A single glutamine sits among leucines and charged side chains in the largely helical site considered here. The target is a coiled coil domain-containing protein from a Gammaproteobacteria bacterium, possibly just one domain of it.

Target sequence: MSNREKHEDTLQAQLDGWNTELENLKEKAKLAEINLQLEYYTLIDELKLELEQANRKLEVLKGSSDEKWEALKTDIKITWDSVEDLIKSITLP

Starting minibinder, 88 residues in three helices: SSSKKERILKILRKKRRRVRKRMRRIRRAMNDDDEVRKKELEALEDISDMLADAIDEVKNADEEDAIPLVRETYKKIRQVYQEIFKAL

Folding the sequences together gives this model.
């Protein structure tokens, strides 16, 4: 497996893990007090949008030429860091 | 409790901090002729301004009005994110 393929597999695994976290958040939202439900549903909506963007960027990266791959990798890192910040910002009592 | 409005304010401030952190990351990665990142940066600045306005409105609102203000703010933010999506 090439270094590029290993990188892409790592990014895919992170994305899959975040989709699992989205499902966990949906479950927690169902159990939350009414006062917290607004926070959970807005985070769910934001995370859905970020993961859709992340998935599209990963598909573009996978289909890119070797010449464009390094630049796309830098752009995808910005998105991945933003999703990580969102996941970390999920505040649970 | 009297903290319902404060909880909403904390959520909005935390969200604005995340937006501004993303802007900082983009600025570090961008060069002068990166038009796509310039457009993303402009959209995030708009979102940051919307959140700042929402924070001020919630501070001045009765608690019963705070949730509709937040809901309308997030609706606008979602529209801006969808515009960024189209640019990709």
């Amino acid at each position: 497996m090439s270094n590029r393929e290993k990188h892409e597999d790592t990014l895919q695994a992170q994305l899959d893990g975040w989709n699992t976290e989205l499902e966990n958040l949906k479950e927690k939202a169902k159990l939350a007090e009414i006062n917290l439900q607004l926070e959970y549903y807005t985070l769910i909506d934001e995370l859905k949008l970020e993961l859709e963007q992340a998935n599209r960027k990963l598909e573009v990266l996978k289909g890119s030429s070797d010449e464009k791959w390094e630049a796309l990798k830098t752009d995808i890192k910005i998105t991945w860091d933003s999703v990580e910040d969102l996941i970390k910002s999920i505040t649970l009592p | 409790s009297s903290s319902k409005k404060e909880r909403i304010l904390k959520i909005l401030r935390k969200k604005r901090r995340r937006v501004r952190k993303r802007m900082r990351r983009i600025r570090r990665a961008m060069n002068d002729d990166d038009e796509v990142r310039k457009k993303e940066l402009e959209a995030l600045e708009d979102i940051s301004d919307m959140l700042a306005d929402a924070i001020d409105e919630v501070k001045n609102a009765d608690e019963e009005d705070a949730i509709p203000l937040v809901r309308e703010t997030y609706k606008k933010i979602r529209q801006v994110y969808q515009e960024i999506f189209k640019a990709l």

None of these binders has been made or assayed, so all structures and outcomes are predictions. Every mutation is in the binder and is made on the reference, the best design so far. The first reference is the starting design, which cannot be placed reliably on the target.

Problem 1. Isoleucine 84 in helix 3 has no dependable contacts. Briefly: isoleucine 84 to leucine, and predicted binding?

Solution. No real effect, and the reference stays. Exchanging these similar hydrophobic side chains leaves the binder's position uncertain.

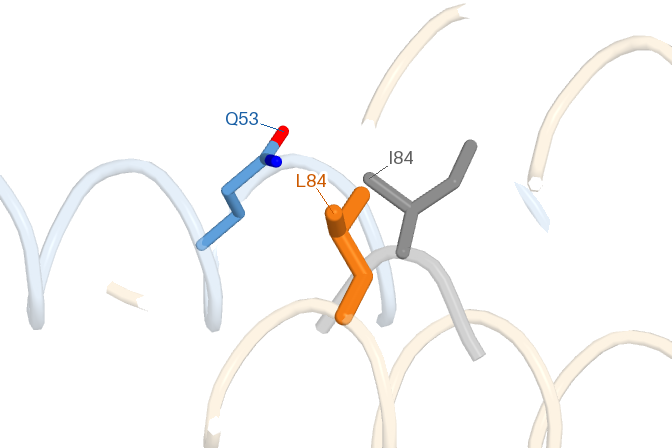
Isoleucine 84 to leucine near target Gln53, with the old side chain gray, the new one orange and target residues blue. Here and below, any dashes link polar atoms that lie close in one sampled model; the text counts only contacts that most of the models share.

Problem 2. This trial changes lysine 15 to threonine in helix 1, arginine 78 to serine in helix 3 and leucine 88 to asparagine at the tail. None has known partners. Is predicted binding left intact?

Solution. No, it is impaired, and the mutations are dropped. Neither design docks convincingly, so contacts offer no explanation.

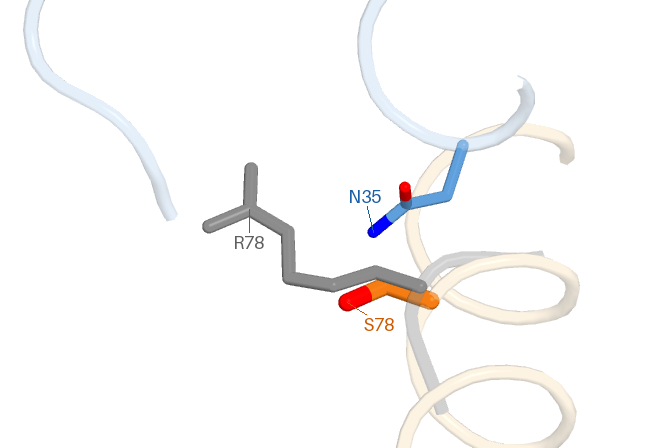
Arginine 78 to serine near target Asn35, with the old binder overlaid on the new pose.

Problem 3. Suppose you try valine 36 to asparagine in helix 2, with tyrosine 74 to leucine and tyrosine 81 to methionine in helix 3, all at positions without established contacts. What prediction would you anticipate?

Solution. A large improvement, making this the reference. A credible complex appears: Leu74 rests on target Thr42, Met81 grazes target Leu49 and Glu50, and Asn36 has no lasting partner. Slimmer side chains may let the helices settle together, though no single mutation can take the credit.

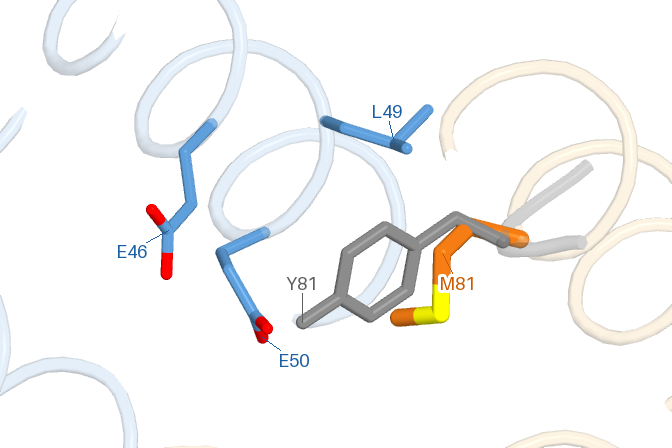
Tyrosine 81 to methionine beside target Glu46, Leu49 and Glu50.

Problem 4. The binder's Arg22, in helix 1, forms a salt bridge with target Glu50, hydrogen-bonds to Gln53 and lies against Ser82, close to the like-charged Lys57. Its Met81 only brushes the target. With arginine 22 to glutamine and methionine 81 to tyrosine, is the modelled hold tighter?

Solution. Seemingly not; it stays similar, and the reference stands. Gln22 hydrogen-bonds to the backbone of target Ile78 and Tyr81 packs against target Leu49, while binder Arg78 stops packing against target Asp45. Gains and losses may cancel.

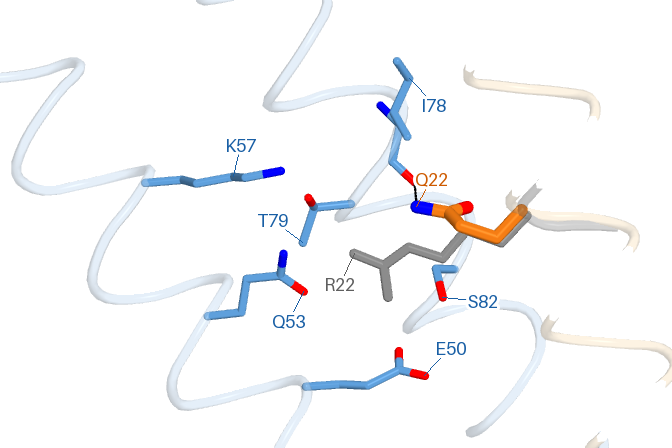
Arginine 22 to glutamine among target Glu50, Gln53, Lys57 and Ile78.

Problem 5. Binder Arg22 bridges to target Glu50. One turn along, Arg25 pairs with target Asp85 and leans on Ile78 and Asp81, while in helix 3, Phe85 covers target Leu49 and Gln53. What is predicted for arginine 22 to methionine, arginine 25 to valine and phenylalanine 85 to valine?

Solution. Binding is greatly impaired, so the reference remains. No reliable complex forms. Removing two salt bridges while shrinking a packing residue probably costs too much at once.

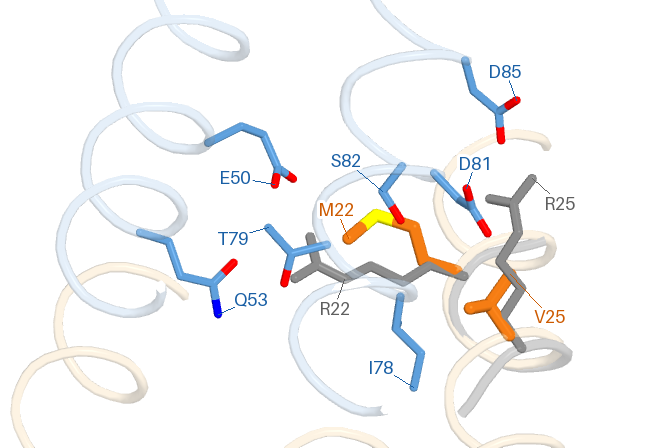
Arginine 22 to methionine and arginine 25 to valine, overlaid on the reference pose near target Glu50, Ile78 and Asp85.

Problem 6. Gln82 in binder helix 3 lies against target Leu49. Does glutamine 82 to tryptophan preserve computed binding?

Solution. No, it weakens it, and glutamine stays. Trp82 scarcely reaches target Glu52, and the binder shifts, pulling its Ile11 off target Leu38 and its Phe85 off target Leu49. The indole ring seems too bulky for this spot.

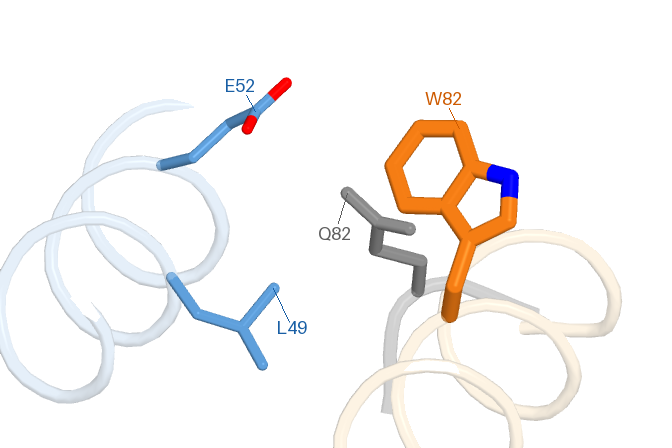
Glutamine 82 to tryptophan beside target Leu49 and Glu52.

Problem 7. Arg18 in binder helix 1 pairs with target Glu46 and packs against Leu86; binder Phe85 contacts target Leu49 and Gln53. If you tried arginine 18 to tyrosine and phenylalanine 85 to tyrosine, what would you expect?

Solution. A steep predicted decline, and both are discarded. The binder's placement becomes uncertain. Tyrosine cannot replace the charge that complements target Glu46, a plausible cause, although the added hydroxyl at binder position 85 could contribute.

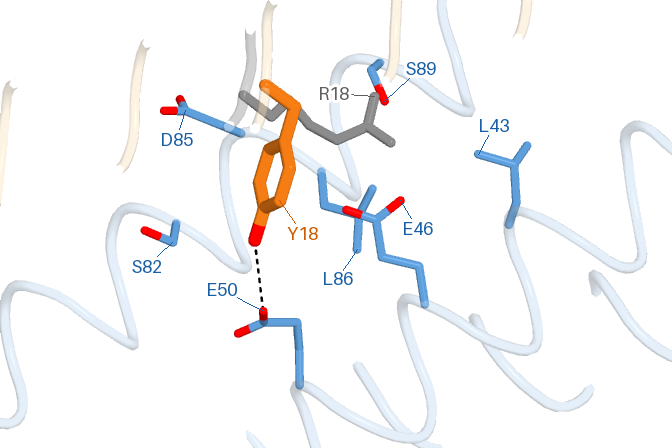
Arginine 18 to tyrosine among target Glu46, Asp85 and Leu86.

Problem 8. Binder Arg22 and Arg78 form salt bridges with target Glu50 and Asp45, respectively. Does a variant with arginine 22 to glutamate and arginine 78 to tyrosine grip more tightly in the model?

Solution. Seemingly not; its grip loosens sharply, and the reference is kept. No clear docking survives. Both bridges are forfeited, and the new glutamate would probably repel target Glu50.

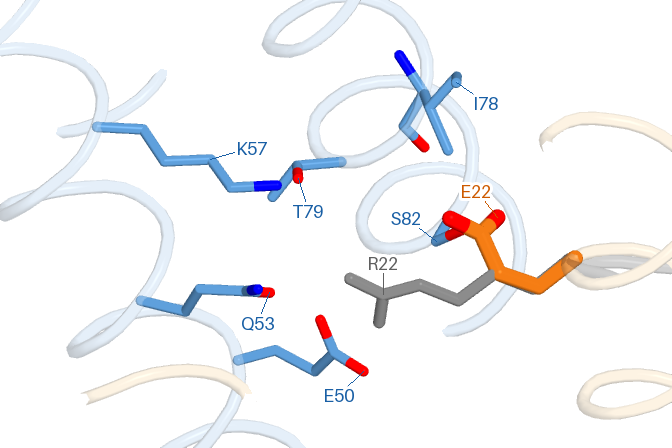
Arginine 22 to glutamate, overlaid on the reference pose near target Glu50, Gln53 and Lys57.

Problem 9. Binder Lys15 pairs with target Glu46, while Lys75 in helix 3 makes no consistent contact. Briefly: lysine 15 to arginine plus lysine 75 to serine, and predicted binding?

Solution. It improves, and the variant becomes the reference. Arg15 bridges both Asp45 and Glu46 of the target, while Ser75 stays unengaged. Binder Arg22 gains a hydrogen bond to target Thr79, though binder Ile11, Arg78 and Phe85 lose some packing. Arginine's broad guanidinium group, able to span two carboxylates, is the likeliest benefit.

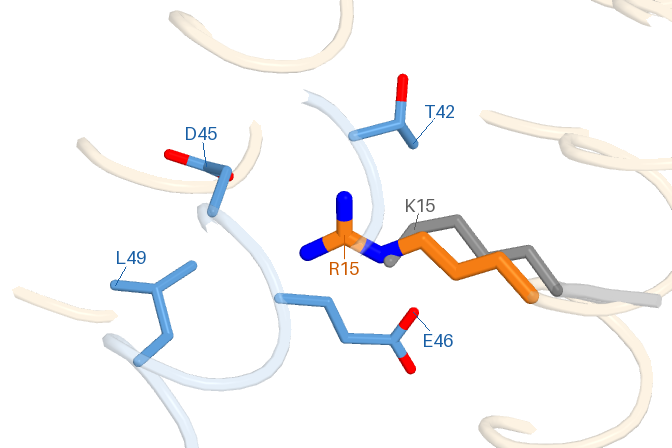
Lysine 15 to arginine beside target Asp45 and Glu46.

Problem 10. Arg37 in binder helix 2 pairs with target Asp75. Binder Arg78 pairs with target Asp45 near the like-charged Lys48 and, as Met81 does, touches target Leu49. Does computed binding survive arginine 37 to tyrosine, arginine 78 to phenylalanine and methionine 81 to isoleucine?

Solution. No, it suffers badly, and the reference is unchanged. The complex loses definition. Rigid rings and a branched side chain may fit poorly where flexible ones lay, and two salt bridges go as well.

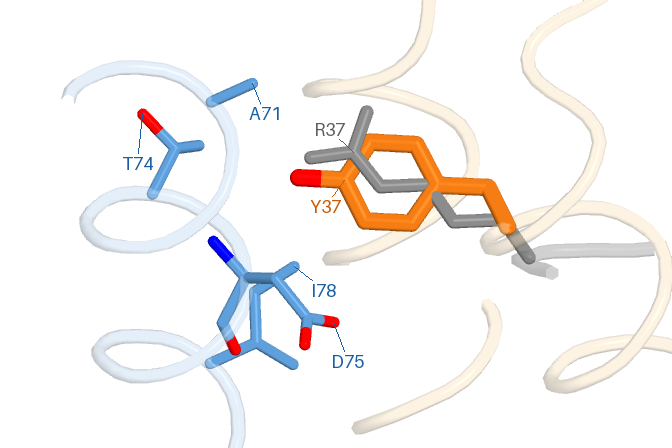
Arginine 37 to tyrosine near target Thr74, Asp75 and Ile78.

Problem 11. The binder's terminal Leu88 has no regular partner on the target. What would you anticipate from leucine 88 to glutamine?

Solution. Essentially no predicted change, so leucine stays. Gln88 is equally unengaged, which probably explains the indifference.

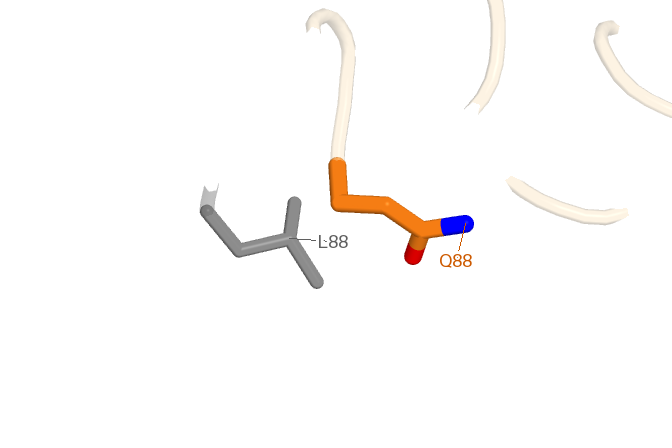
Leucine 88 to glutamine, with the old binder overlaid on the new pose and no target residue close enough to draw.

Problem 12. Asp33, in the loop after binder helix 1, makes no persistent target contact. Is the aspartate 33 to glutamate variant predicted to hold on more tightly?

Solution. Seemingly yes, and it becomes the reference. Glu33 has no stable partner either, so the contacts do not explain the gain.

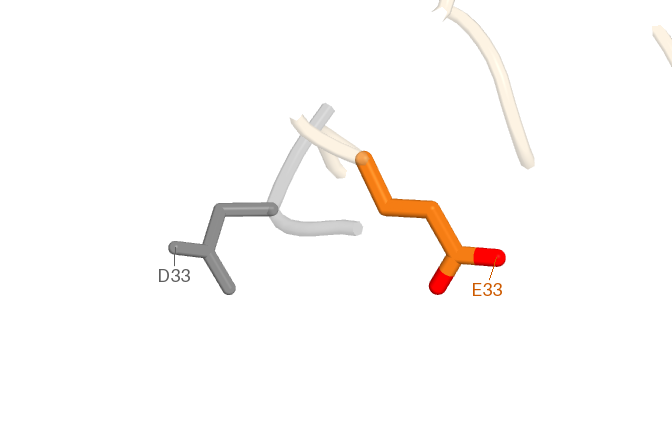
Aspartate 33 to glutamate, with the old binder overlaid on the new pose and no target residue within drawing range.

Problem 13. Binder Lys14 in helix 1 is unengaged, Arg15 pairs with target Glu46, and Arg78 pairs with target Asp45 while touching Leu49. What is the forecast for lysine 14 to arginine, arginine 15 to glutamate and arginine 78 to aspartate?

Solution. Predicted binding is severely impaired, and all three are dropped. No trustworthy arrangement remains. Two charge reversals facing the target's adjacent acids probably turn attraction into repulsion.

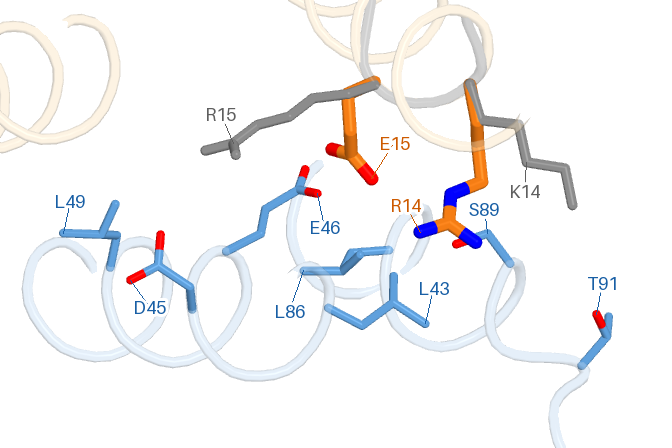
Arginine 15 to glutamate and lysine 14 to arginine, overlaid on the reference pose near target Asp45 and Glu46.

Problem 14. In binder helix 2, Arg37 now just skims target Ala71, Thr74 and Asp75, and Glu40 skims target Gln53 and Lys57. Val70 in helix 3 grazes target Thr42. Do arginine 37 to leucine, glutamate 40 to aspartate and valine 70 to leucine leave modelled binding intact?

Solution. Yes, and they improve it, giving a new reference. Leu37 rests on target Asp75, Asp40 pairs with target Lys57 despite the nearby Asp75, and Leu70 packs against target Leu38. Binder Arg7 also engages target Leu38 and Glu39. Together these firmer contacts appear to outweigh two losses: binder Arg18's hydrogen bond to target Ser89 and binder Leu74's packing on target Thr42.

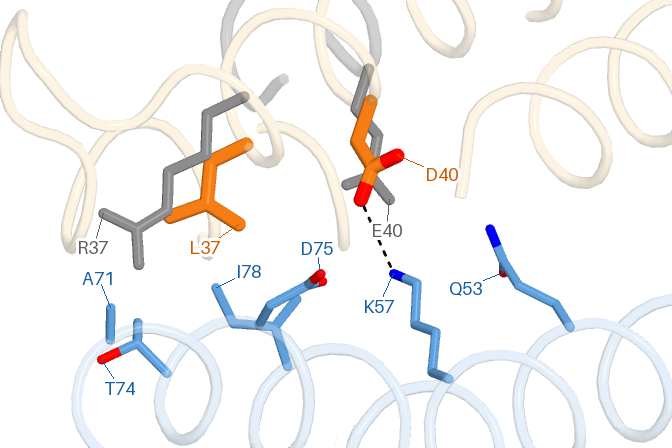
Glutamate 40 to aspartate and arginine 37 to leucine near target Gln53, Lys57 and Asp75.

Problem 15. Binder Leu88 now lies against target Arg56, with a backbone hydrogen bond between them. If you tried leucine 88 to glutamine in this setting, what would you expect?

Solution. Virtually the same predicted binding, and the reference holds. Gln88 leans on target Lys57 instead, suggesting that the tail can trade one contact for another.

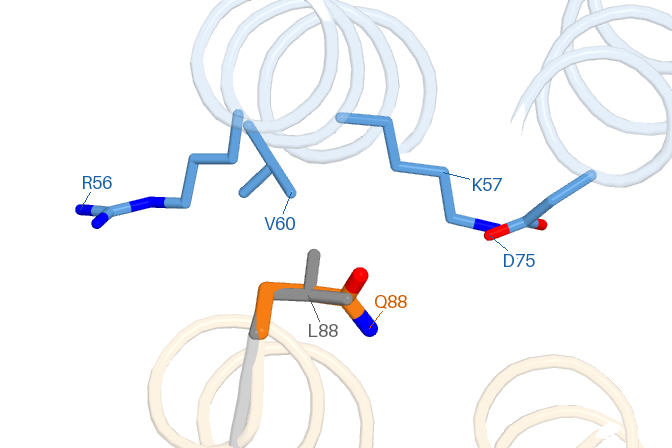
Leucine 88 to glutamine near target Arg56, Lys57 and Val60.

Problem 16. Ala29 in binder helix 1 brushes target Thr74 and Ile78, Arg78 contacts target Asp45 and Leu49, and Leu88 meets target Arg56. Do alanine 29 to valine, arginine 78 to glutamate and leucine 88 to isoleucine tighten the computed grip?

Solution. Seemingly not; it loosens greatly, and none is kept. Val29, Glu78 and Ile88 pack against target Thr74, Leu49 and Arg56, respectively, and binder Phe85 reaches Arg56 too. However, binder Arg15 loses its bridge to target Asp45, and binder Lys21 and Arg25 lose packing on target Asp85 and Ile78. Repulsion between the new glutamate and target Asp45 is a reasonable suspect.

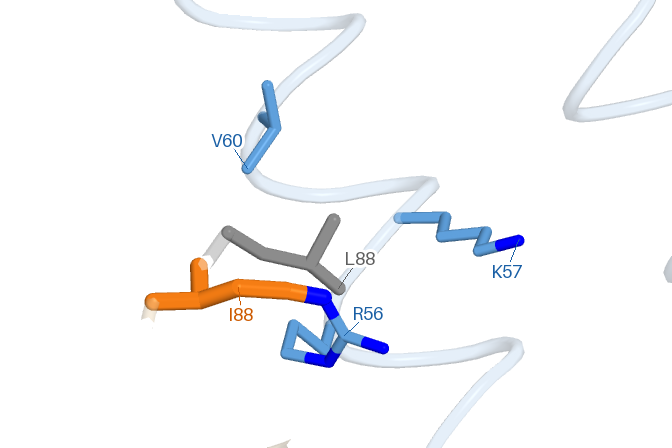
Leucine 88 to isoleucine near target Arg56, Lys57 and Val60.

Problem 17. Binder Arg18 contacts target Glu46 and Leu86, Phe85 covers target Glu52 and Gln53, and Leu88 meets target Arg56. Briefly: arginine 18 to threonine, phenylalanine 85 to tryptophan and leucine 88 to isoleucine, and predicted binding?

Solution. It is heavily impaired, so the reference stands. Thr18 hardly reaches target Glu46. Trp85 touches target Gln53 and makes a backbone hydrogen bond with Arg56, while Ile88 moves to target Lys57 and Val60. Binder Arg7 and Lys21 also lose packing. The missing salt bridge may matter most, as with tyrosine at position 18, but both trials also alter position 85.

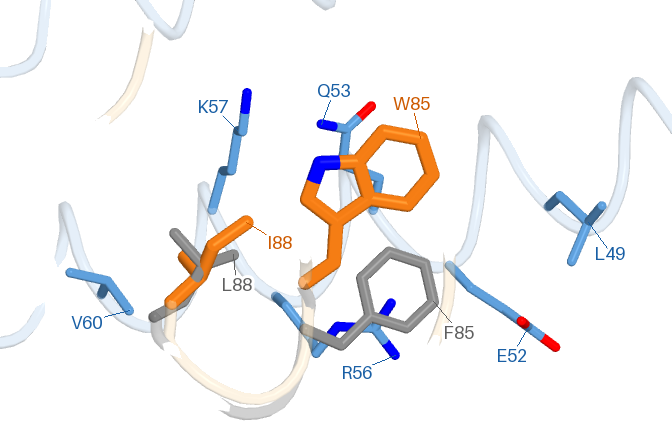
Phenylalanine 85 to tryptophan and leucine 88 to isoleucine along target Gln53, Arg56 and Val60.

Problem 18. Binder Arg78 pairs with target Asp45 and touches Leu49, and binder Phe85 rests on target Glu52 and Gln53. Do arginine 78 to glutamine and phenylalanine 85 to isoleucine preserve predicted binding?

Solution. Yes, and they strengthen it; both are carried forward. Gln78 keeps the packing on target Leu49, and Ile85 spans target Glu52, Gln53 and Arg56. Binder Gln82 gains a hydrogen bond to target Glu52, although binder Arg22 loses its bridge to target Glu50. Position 78 evidently can do without a positive charge, and helix 3 may now sit more snugly.

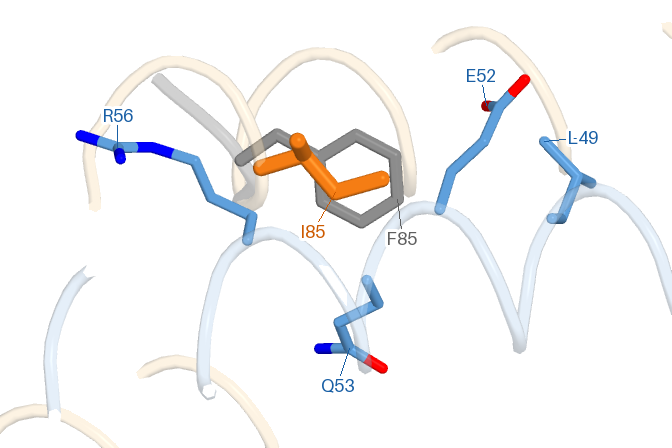
Phenylalanine 85 to isoleucine beside target Leu49, Glu52, Gln53 and Arg56.

That variant is the best overall, with a confidently modelled interface and far better predicted binding than the start. It combines the mutations of trials 3, 9, 12, 14 and 18.

Final sequence: SSSKKERILKILRKRRRRVRKRMRRIRRAMNDEDENLKKDLEALEDISDMLADAIDEVKNADEEDAIPLLRETLSKIQQVMQEIIKAL

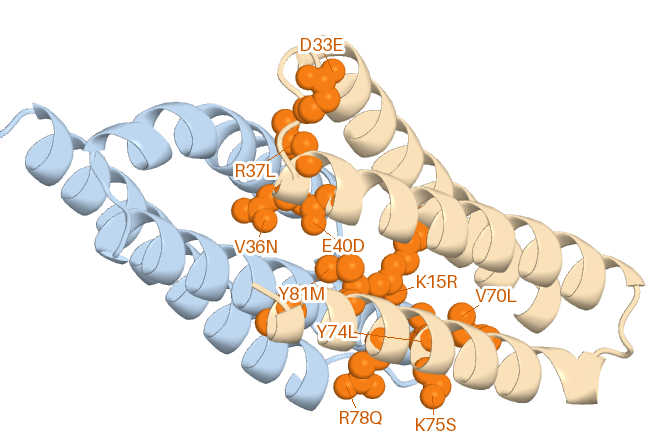
The final complex, with the target pale blue, the binder pale orange and side chains that differ from the start as orange spheres.

Against this target, the predictions favor long, positive side chains along binder helix 1. Arg7 meets target Glu39, Arg15 and Arg18 meet Asp45 and Glu46, and Lys21 and Arg25 meet Asp85. Binder Arg22 supplies hydrogen bonds to target Gln53 and Thr79, and in helix 2, Asp40 complements target Lys57.

They also favor moderately sized side chains for packing. Binder Ile8, Ile11 and Leu70 gather around target Leu38, and Ile26 rests on target Ile78. Binder Gln78 and Met81 cover target Leu49, Gln82 hydrogen-bonds to target Glu52, and Ile85 lies along target Glu52, Gln53 and Arg56.

They disfavor tryptophan at binder position 82. With less certainty, because these mutations come in groups, they also argue against acids at binder positions 15, 22 and 78, aromatic rings at 78, and giving up the arginines at 18 and 25.